# A minibinder against the PTS nitrogen regulatory IIA component

We start with an 87-residue minibinder that lays two helices against its target, the PTS system nitrogen regulatory IIA component. Every structure and outcome here is a model's prediction, and none comes from an experiment.

The target: MKISELITPDRVVARIAAPNRRQVIKELSRIAAESVGLNRDDIFEAVVSRRGSMTIGLGRGTAIPHATVRGIDRPVGVFARLDPAVDFEAVDGIPADIVMLVLAPEGDERPLLVAMSCVARSMRDSALVSRLRTAKDAEALYLLLTSDAWQGAEPALAEASTGT

The starting design: GEEEIIHALKRSAKRLIMSFLDLADEAEKQGDKENAEKALSGIAAALRLNAALLSGEGVTVKEYIAMNDKIVKDNKELKKKVDEAAQ

In silico complex, binder last:
């Protein structure tokens, strides 16, 4: 599975300014709901319930709030940078400035786990994460998250050939 | 007391998630799909334990300890396999 299977341009957010993880999750839930035609309170409740994601700070400033929800047939992600960084209770104690909400269909937890592992591997890629932190806007973030070129294969050859 | 045990189990679940993520990364570098899949299963089990501890529904503290001990055993076994493959 690739990140490009999880996100669309409308689910990439250059900055969320919120005081705590509950408000971050509320904003991520709103964005997801608007994108896929679901009720935002249902998504928010699924993520913040005691069965949910409140302890999924991965460390190194990254977090993956997650839930299963009704009304989708495949996993859905929402990417955001947080400024200021927000506490997601990571074991290393570092607050998160990069977050990916992951939603998956109810009834089978395997799609959720595959999506979370895919996101977790990407967020542990220090070169990618460094570029995500310095990207100018949501379009640049989307290209970094979905383009094989930003994962080290062909940095600028195509741009040079277009007369830059 | 019981609250101290729950707090220790929550810390254990977080450490297990982190450990299985590290094992997934290493197994992927080794090209070992079987061990990468086992690491994904370990993440799943640790997430289920963490969710159960947060909800407090339907299980005793003894059952939480049993879930944790199984996941710890699986983590140790996988770590040994991944470390042996790196030799």
């Amino acid at each position: 599975m690739k990140i490009s299977e999880l996100i669309t341009p409308d689910r990439v957010v250059a900055r969320i300014a919120a005081p705590n993880r509950r408000q971050v999750i509320k904003e991520l839930s709103r964005i997801a709901a608007e994108s896929v035609g679901l009720n935002r309170d249902d998504i928010f409740e699924a993520v913040v319930s005691r069965r949910g994601s409140m302890t999924i700070g991965l460390g190194r400033g990254t977090a993956i709030p997650h839930a299963t929800v009704r009304g989708i047939d495949r996993p859905v992600g929402v990417f955001a940078r947080l400024d200021p960084a927000v506490d997601f209770e990571a074991v290393d104690g570092i607050p998160a400035d990069i977050v990916m909400l992951v939603l998956a269909p109810e009834g089978d937890e395997r799609p959720l786990l595959v999506a979370m592992s895919c996101v977790a591997r990407s967020m542990r890629d220090s070169a990618l994460v460094s570029r995500l932190r310095t990207a100018k806007d949501a379009e640049a973030l989307y290209l970094l998250l979905t383009s094989d070129a930003w994962q080290g294969a062909e940095p600028a050859l195509a741009e040079a050939s277009t007369g830059t | 007391g019981e609250e101290e045990i729950i707090h220790a189990l929550k810390r254990s679940a977080k450490r297990l998630i982190m450990s299985f993520l590290d094992l997934a990364d290493e197994a992927e570098k080794q090209g070992d799909k079987e061990n990468a899949e086992k690491a994904l299963s370990g993440i799943a089990a640790a997430l289920r334990l963490n969710a159960a501890l947060l909800s407090g529904e339907g299980v005793t503290v003894k059952e939480y300890i049993a879930m944790n001990d199984k996941i710890v055993k699986d983590n140790k076994e996988l770590k040994k396999k991944v470390d042996e493959a790196a030799q």

On the binder's first helix, K14 and R15 rest against target V91, M18 against L58 and L21 against A120, while D22 and D25 form salt bridges with R124. On the second helix, E37 pairs with target R110, L47 meets I56 and S55 meets R50. Mutations are always in the binder, and we compare each mutant with its parent, the best design so far.

## The middle of the first helix

Take K14V/E57D. K14 grips target E89 through a salt bridge and a backbone hydrogen bond, besides touching V91, while E57, in a loop, has no stable contact. Predicted affinity is about the same, and we keep the parent. The binder shifts, V14 grazes target L58, and M18 loses its hold there. The lysine's polar contacts appear replaceable.

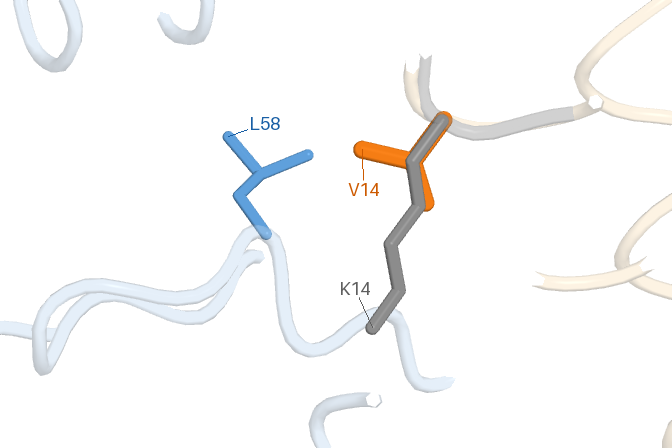
K14V near target L58, with the old binder laid onto the new pose, the old side chain gray, the new one orange and target residues blue. Here and below, any dashes link polar atoms that lie close in one sampled model; the text goes by what most predictions agree on, which may be fewer bonds.

K14L/L40A replaces the same lysine and shortens L40, which brushes target L113. This is a far poorer predicted binder. The model cannot place it reliably, so contacts cannot tell us which mutation is responsible.

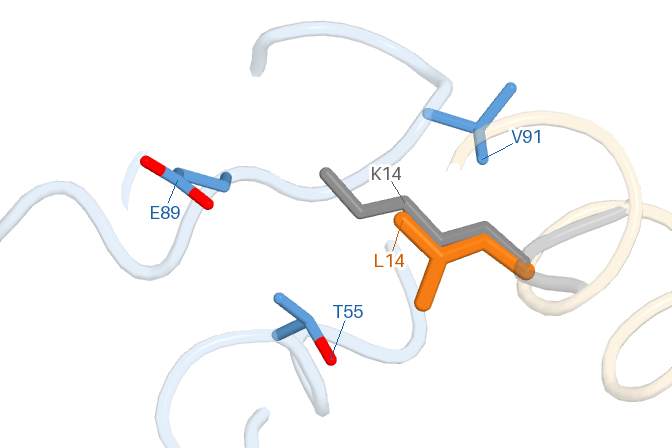
K14L laid onto the earlier design's pose, with target T55, E89 and V91.

Now K14V/I17F, which pairs the valine with a change at I17, a residue just reaching target I56. Predicted affinity is far higher, and this becomes the parent. In a shifted pose, V14 sits against target I56 and V91, and F17 spans I56, L58 and A120. Binder K10 and L53 gain hydrogen bonds to target R51, while E37 loses its salt bridge. Since K14V did little alongside E57D, the likely driver is the ring covering a hydrophobic patch, perhaps with the valine's help.

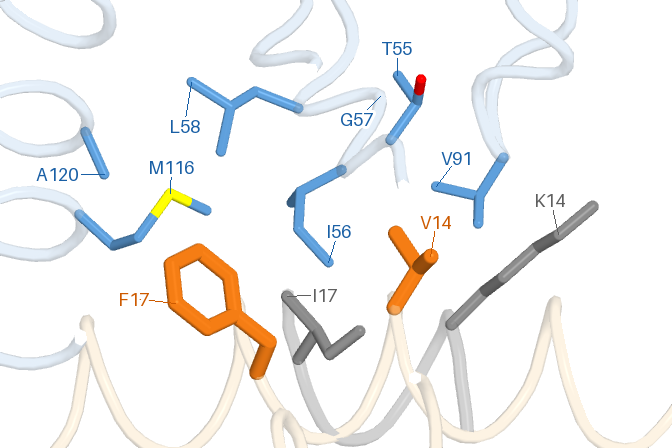
K14V/I17F among target I56, L58, V91, M116 and A120.

## The charged rim

In K10H/R48L we replace K10, which hydrogen-bonds to the backbone of target R51, and R48, which pairs with target E109. Predicted affinity is lower. H10 only skims target E89 and V91, and L48 finds no lasting partner. Two polar links go together, but the contacts do not establish that either loss causes the drop.

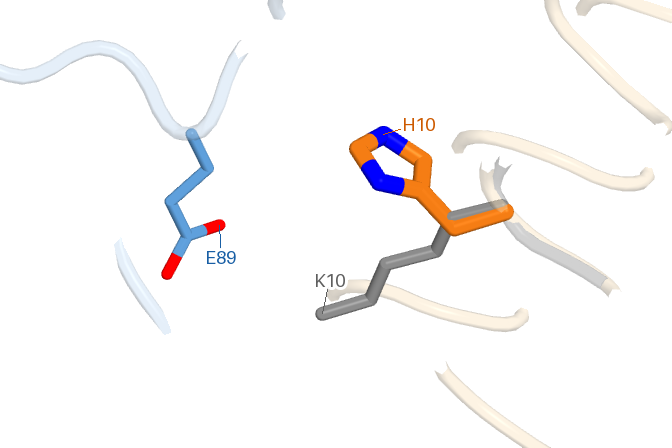
K10H near target E89, with the old binder laid onto the new pose.

Next is I6M/M18S. I6 lightly touches target R51, and M18 lies on L58 and V91. Predicted affinity hardly moves, so the parent stays. M6 makes no stable contact, residue 18 bonds to target R124 through its own backbone, and gains elsewhere may offset the lost packing.

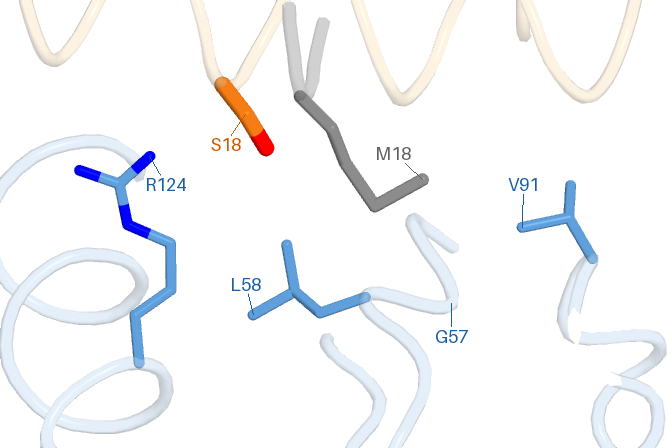
M18S with target G57, L58, V91 and R124.

D22M/D25S removes two carboxylates, which in this parent pair with target R124 and R121 respectively. The result is a poorer predicted binder. Both new side chains merely graze their arginines. Probably this basic patch needs at least one acidic partner.

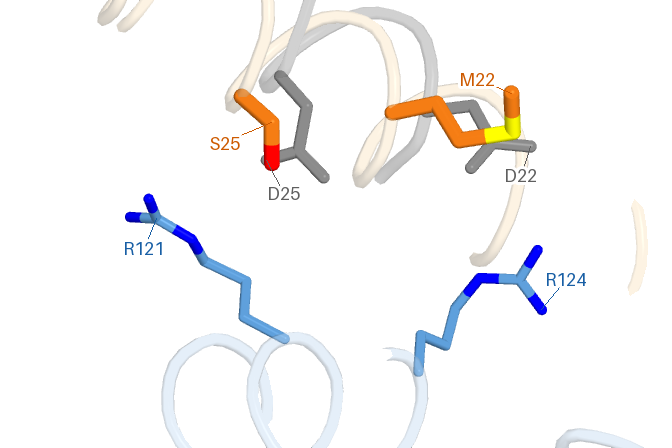
D22M/D25S facing target R121 and R124.

What about R48Q alone, replacing the partner of target E109? Predicted affinity is essentially unchanged, and we keep the arginine. Q48 hardly reaches E109, and binder K10 loses its hydrogen bond, while E37 regains target R110. Neither lost link seems essential, so the drop with K10H/R48L may owe more to the residues introduced.

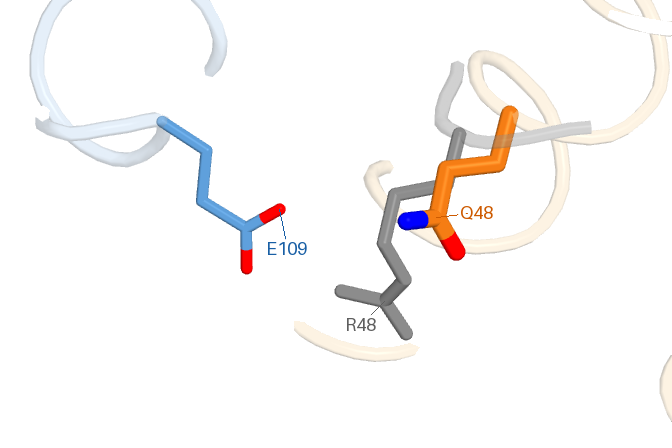
R48Q beside target E109.

Consider R11V/A24Y/E37D. R11 brushes target V91, A24 brushes R121, and E37 has no steady partner in the parent. This mutant is a better predicted binder, and all three mutations carry forward. The pose shifts, and binder V11 and H7 settle on target V91 as V14 and R15 leave it. Y24 skims target V114 and S117, and D37 forms a salt bridge with R110. Nonpolar cover for V91 and a well-placed charge could both help, but we cannot divide the credit.

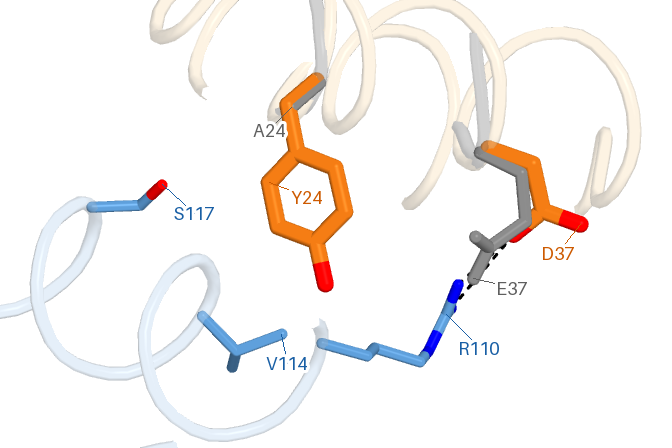
A24Y/E37D with target R110, V114 and S117, the old binder laid onto the new pose.

## Along both helices

L54Y changes a second-helix leucine that leans on target E89. Predicted affinity is higher, giving us a new parent. The tyrosine keeps that contact, reaches target S53 and hydrogen-bonds to the backbone of E89. A ring tipped with a hydroxyl plausibly suits these loops, where packing surface and backbone polar groups lie together.

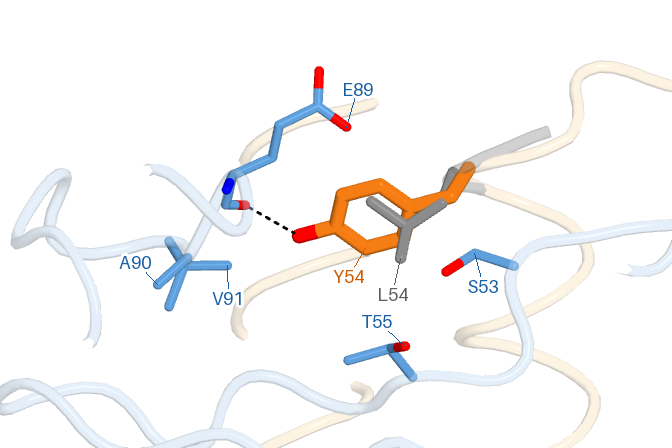
L54Y with target S53, T55, E89, A90 and V91.

Y24H/I43Q alters two light contacts, Y24 with target V114 and S117, and I43 with L113 and S117. Here predicted affinity is far lower. H24 grazes target R121, and Q43 gains a hydrogen bond to S117. But binder F17 loses target L58, L40 loses L113, and N50 loses its bond to the backbone of T55. A polar amide may unsettle the hydrophobic centre, although the histidine could contribute too.

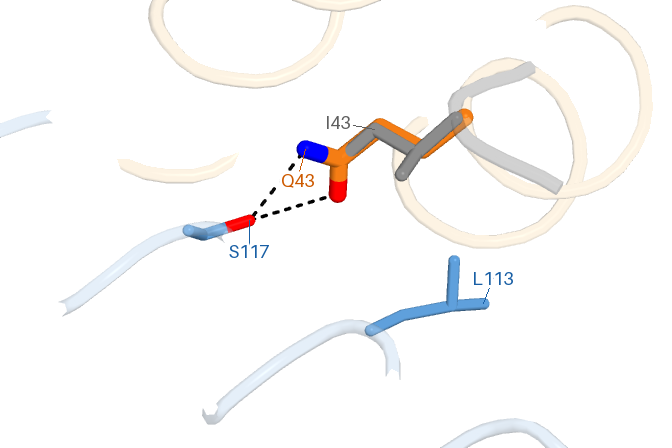
I43Q next to target L113 and S117.

On the first helix we have L21Y/D25E, where L21 rests on target S117 and A120, and D25 pairs with R121. We get a far poorer predicted binder. Yet Y21 keeps the leucine's contacts, adds target R121 and hydrogen-bonds to R124, while E25 keeps the salt bridge. The contacts do not explain this, though tyrosine may be too bulky so near the target helix.

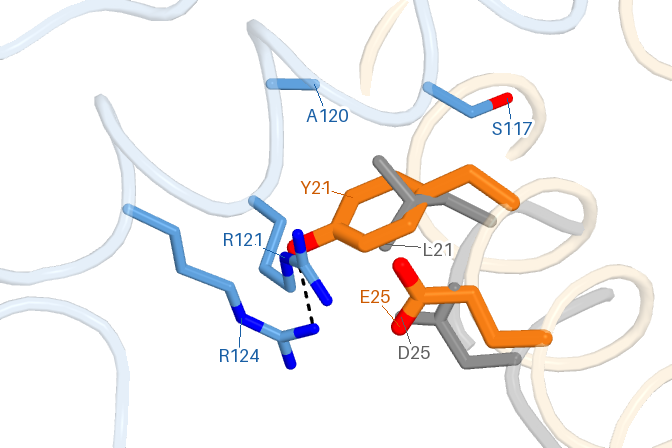
L21Y/D25E with target S117, A120, R121 and R124.

Back on the second helix comes L47I/Y54E. L47 lies against target I56 and M116, and Y54 against S53 and E89. Predicted affinity is much lower. I47 retains only M116, and E54 trades the tyrosine's contacts for a negative charge beside target E89. Repulsion and lost packing are both plausible causes.

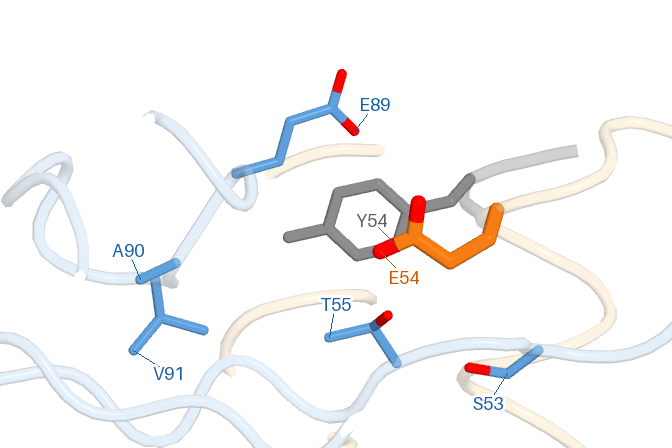
Y54E with target S53, T55, E89, A90 and V91.

## Facing the target helix around A120

M18F/E57D changes M18, now lying on target R124, and E57, which brushes R50 and R51. Predicted affinity is much as before, and the parent stands. F18 reaches target L58, A120 and R124, while D57 has no stable contact. With serine also tolerated earlier, position 18 looks permissive.

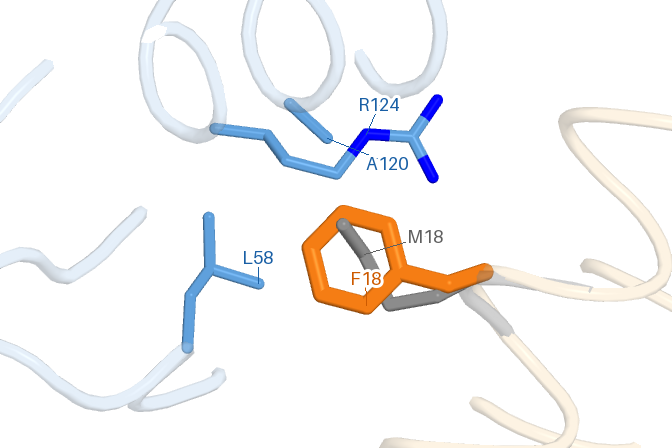
M18F with target L58, A120 and R124.

D25E by itself lengthens the acid paired with target R121. The mutant is a comparable predicted binder and is not carried forward. E25 keeps the salt bridge and rests against the arginine. That points to L21Y as the likely source of the large loss in L21Y/D25E.

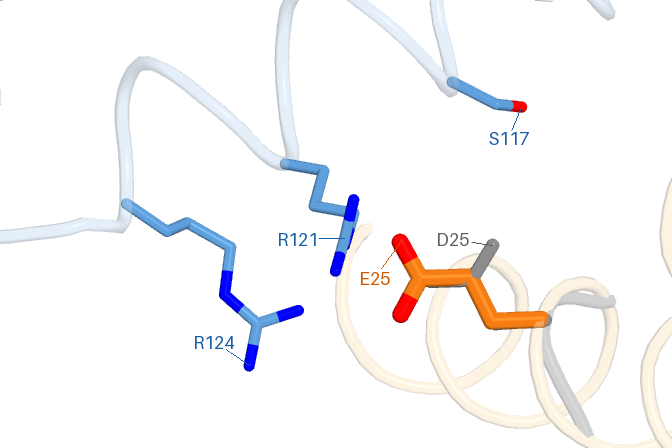
D25E with target S117, R121 and R124.

L21V/D25S shrinks both the leucine on target S117 and A120 and the aspartate paired with R121. It is a better predicted binder and becomes the parent. V21 contacts all three target residues, and S25 hydrogen-bonds to R121. Binder F17, M18 and I43 gain packing against target M116, A120 and L113 respectively. Smaller side chains may let the helices seat more closely, and unlike D22M/D25S, this mutant keeps D22.

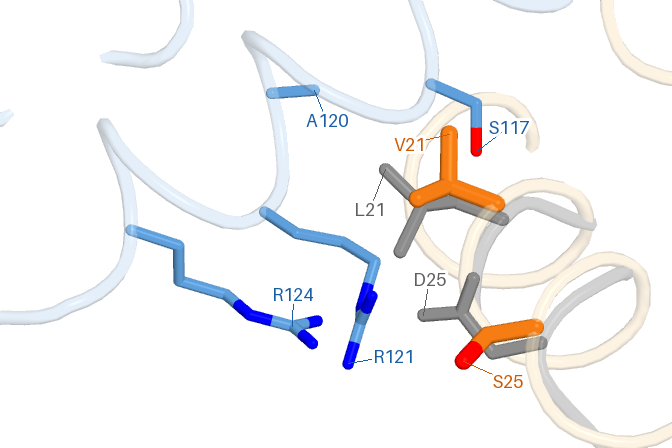
L21V/D25S with target S117, A120, R121 and R124.

In V11F/S25Y/A51S, the old V11 sits on target V91, S25 bonds to R121, and A51 just reaches R51 and S53. Predicted affinity stays about level, so we retain the parent. F11 still covers target V91, Y25 lies on S117, C118 and R121, and S51 grazes G52 and M54. Binder V21 loses target A120 and S55 loses its bond to R51, which may cancel any gain.

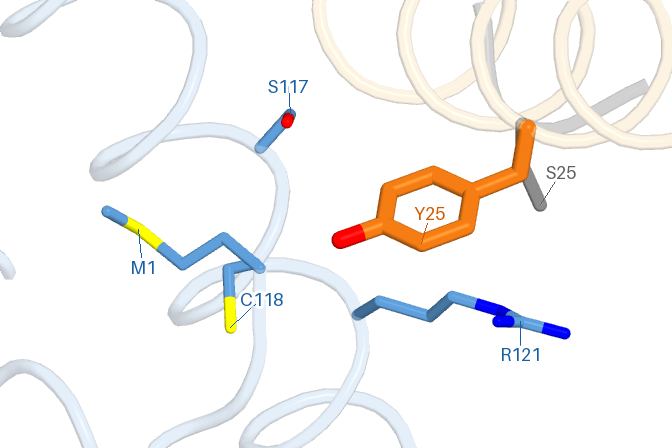
S25Y with target M1, S117, C118 and R121.

## The whole interface

The best design is the L21V/D25S mutant, which in all carries R11V/K14V/I17F/L21V/A24Y/D25S/E37D/L54Y. Its predicted affinity is far higher than the starting design's, and its interface is modelled with confidence.

Its sequence: GEEEIIHALKVSAVRLFMSFVDLYSEAEKQGDKENADKALSGIAAALRLNAALYSGEGVTVKEYIAMNDKIVKDNKELKKKVDEAAQ

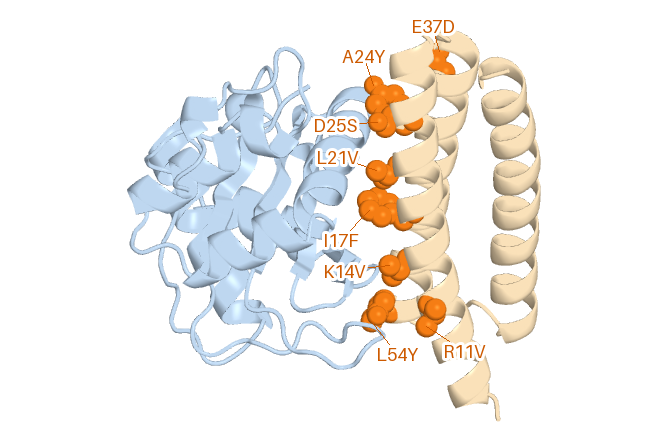
The final complex, with the target pale blue, the binder pale orange and side chains that differ from the start as orange spheres.

So what does this target want? The predictions favor a hydrophobic centre, with an aromatic ring at binder position 17, flanked by V14 and L47, over target I56, L58, M116 and A120. Binder L40, I43 and A44 extend that surface across target L113, while H7 and V11 cover V91. Against the target helix, they favor a compact pair at positions 21 and 25, such as valine and serine.

Around the edge, they favor acids at binder positions 22 and 37 for target R124 and R110, and hydrogen bonds to the target backbone from N50, S55 and a tyrosine at 54. Positions 18 and 25 accept varied side chains, and 48 accepts glutamine. The predictions argue against a bulky ring at 21 and against removing the acids at both 22 and 25. Less certainly, because these came only in paired mutations, they discourage shortening L40, a polar residue at 43, and a negative charge at 54 beside target E89.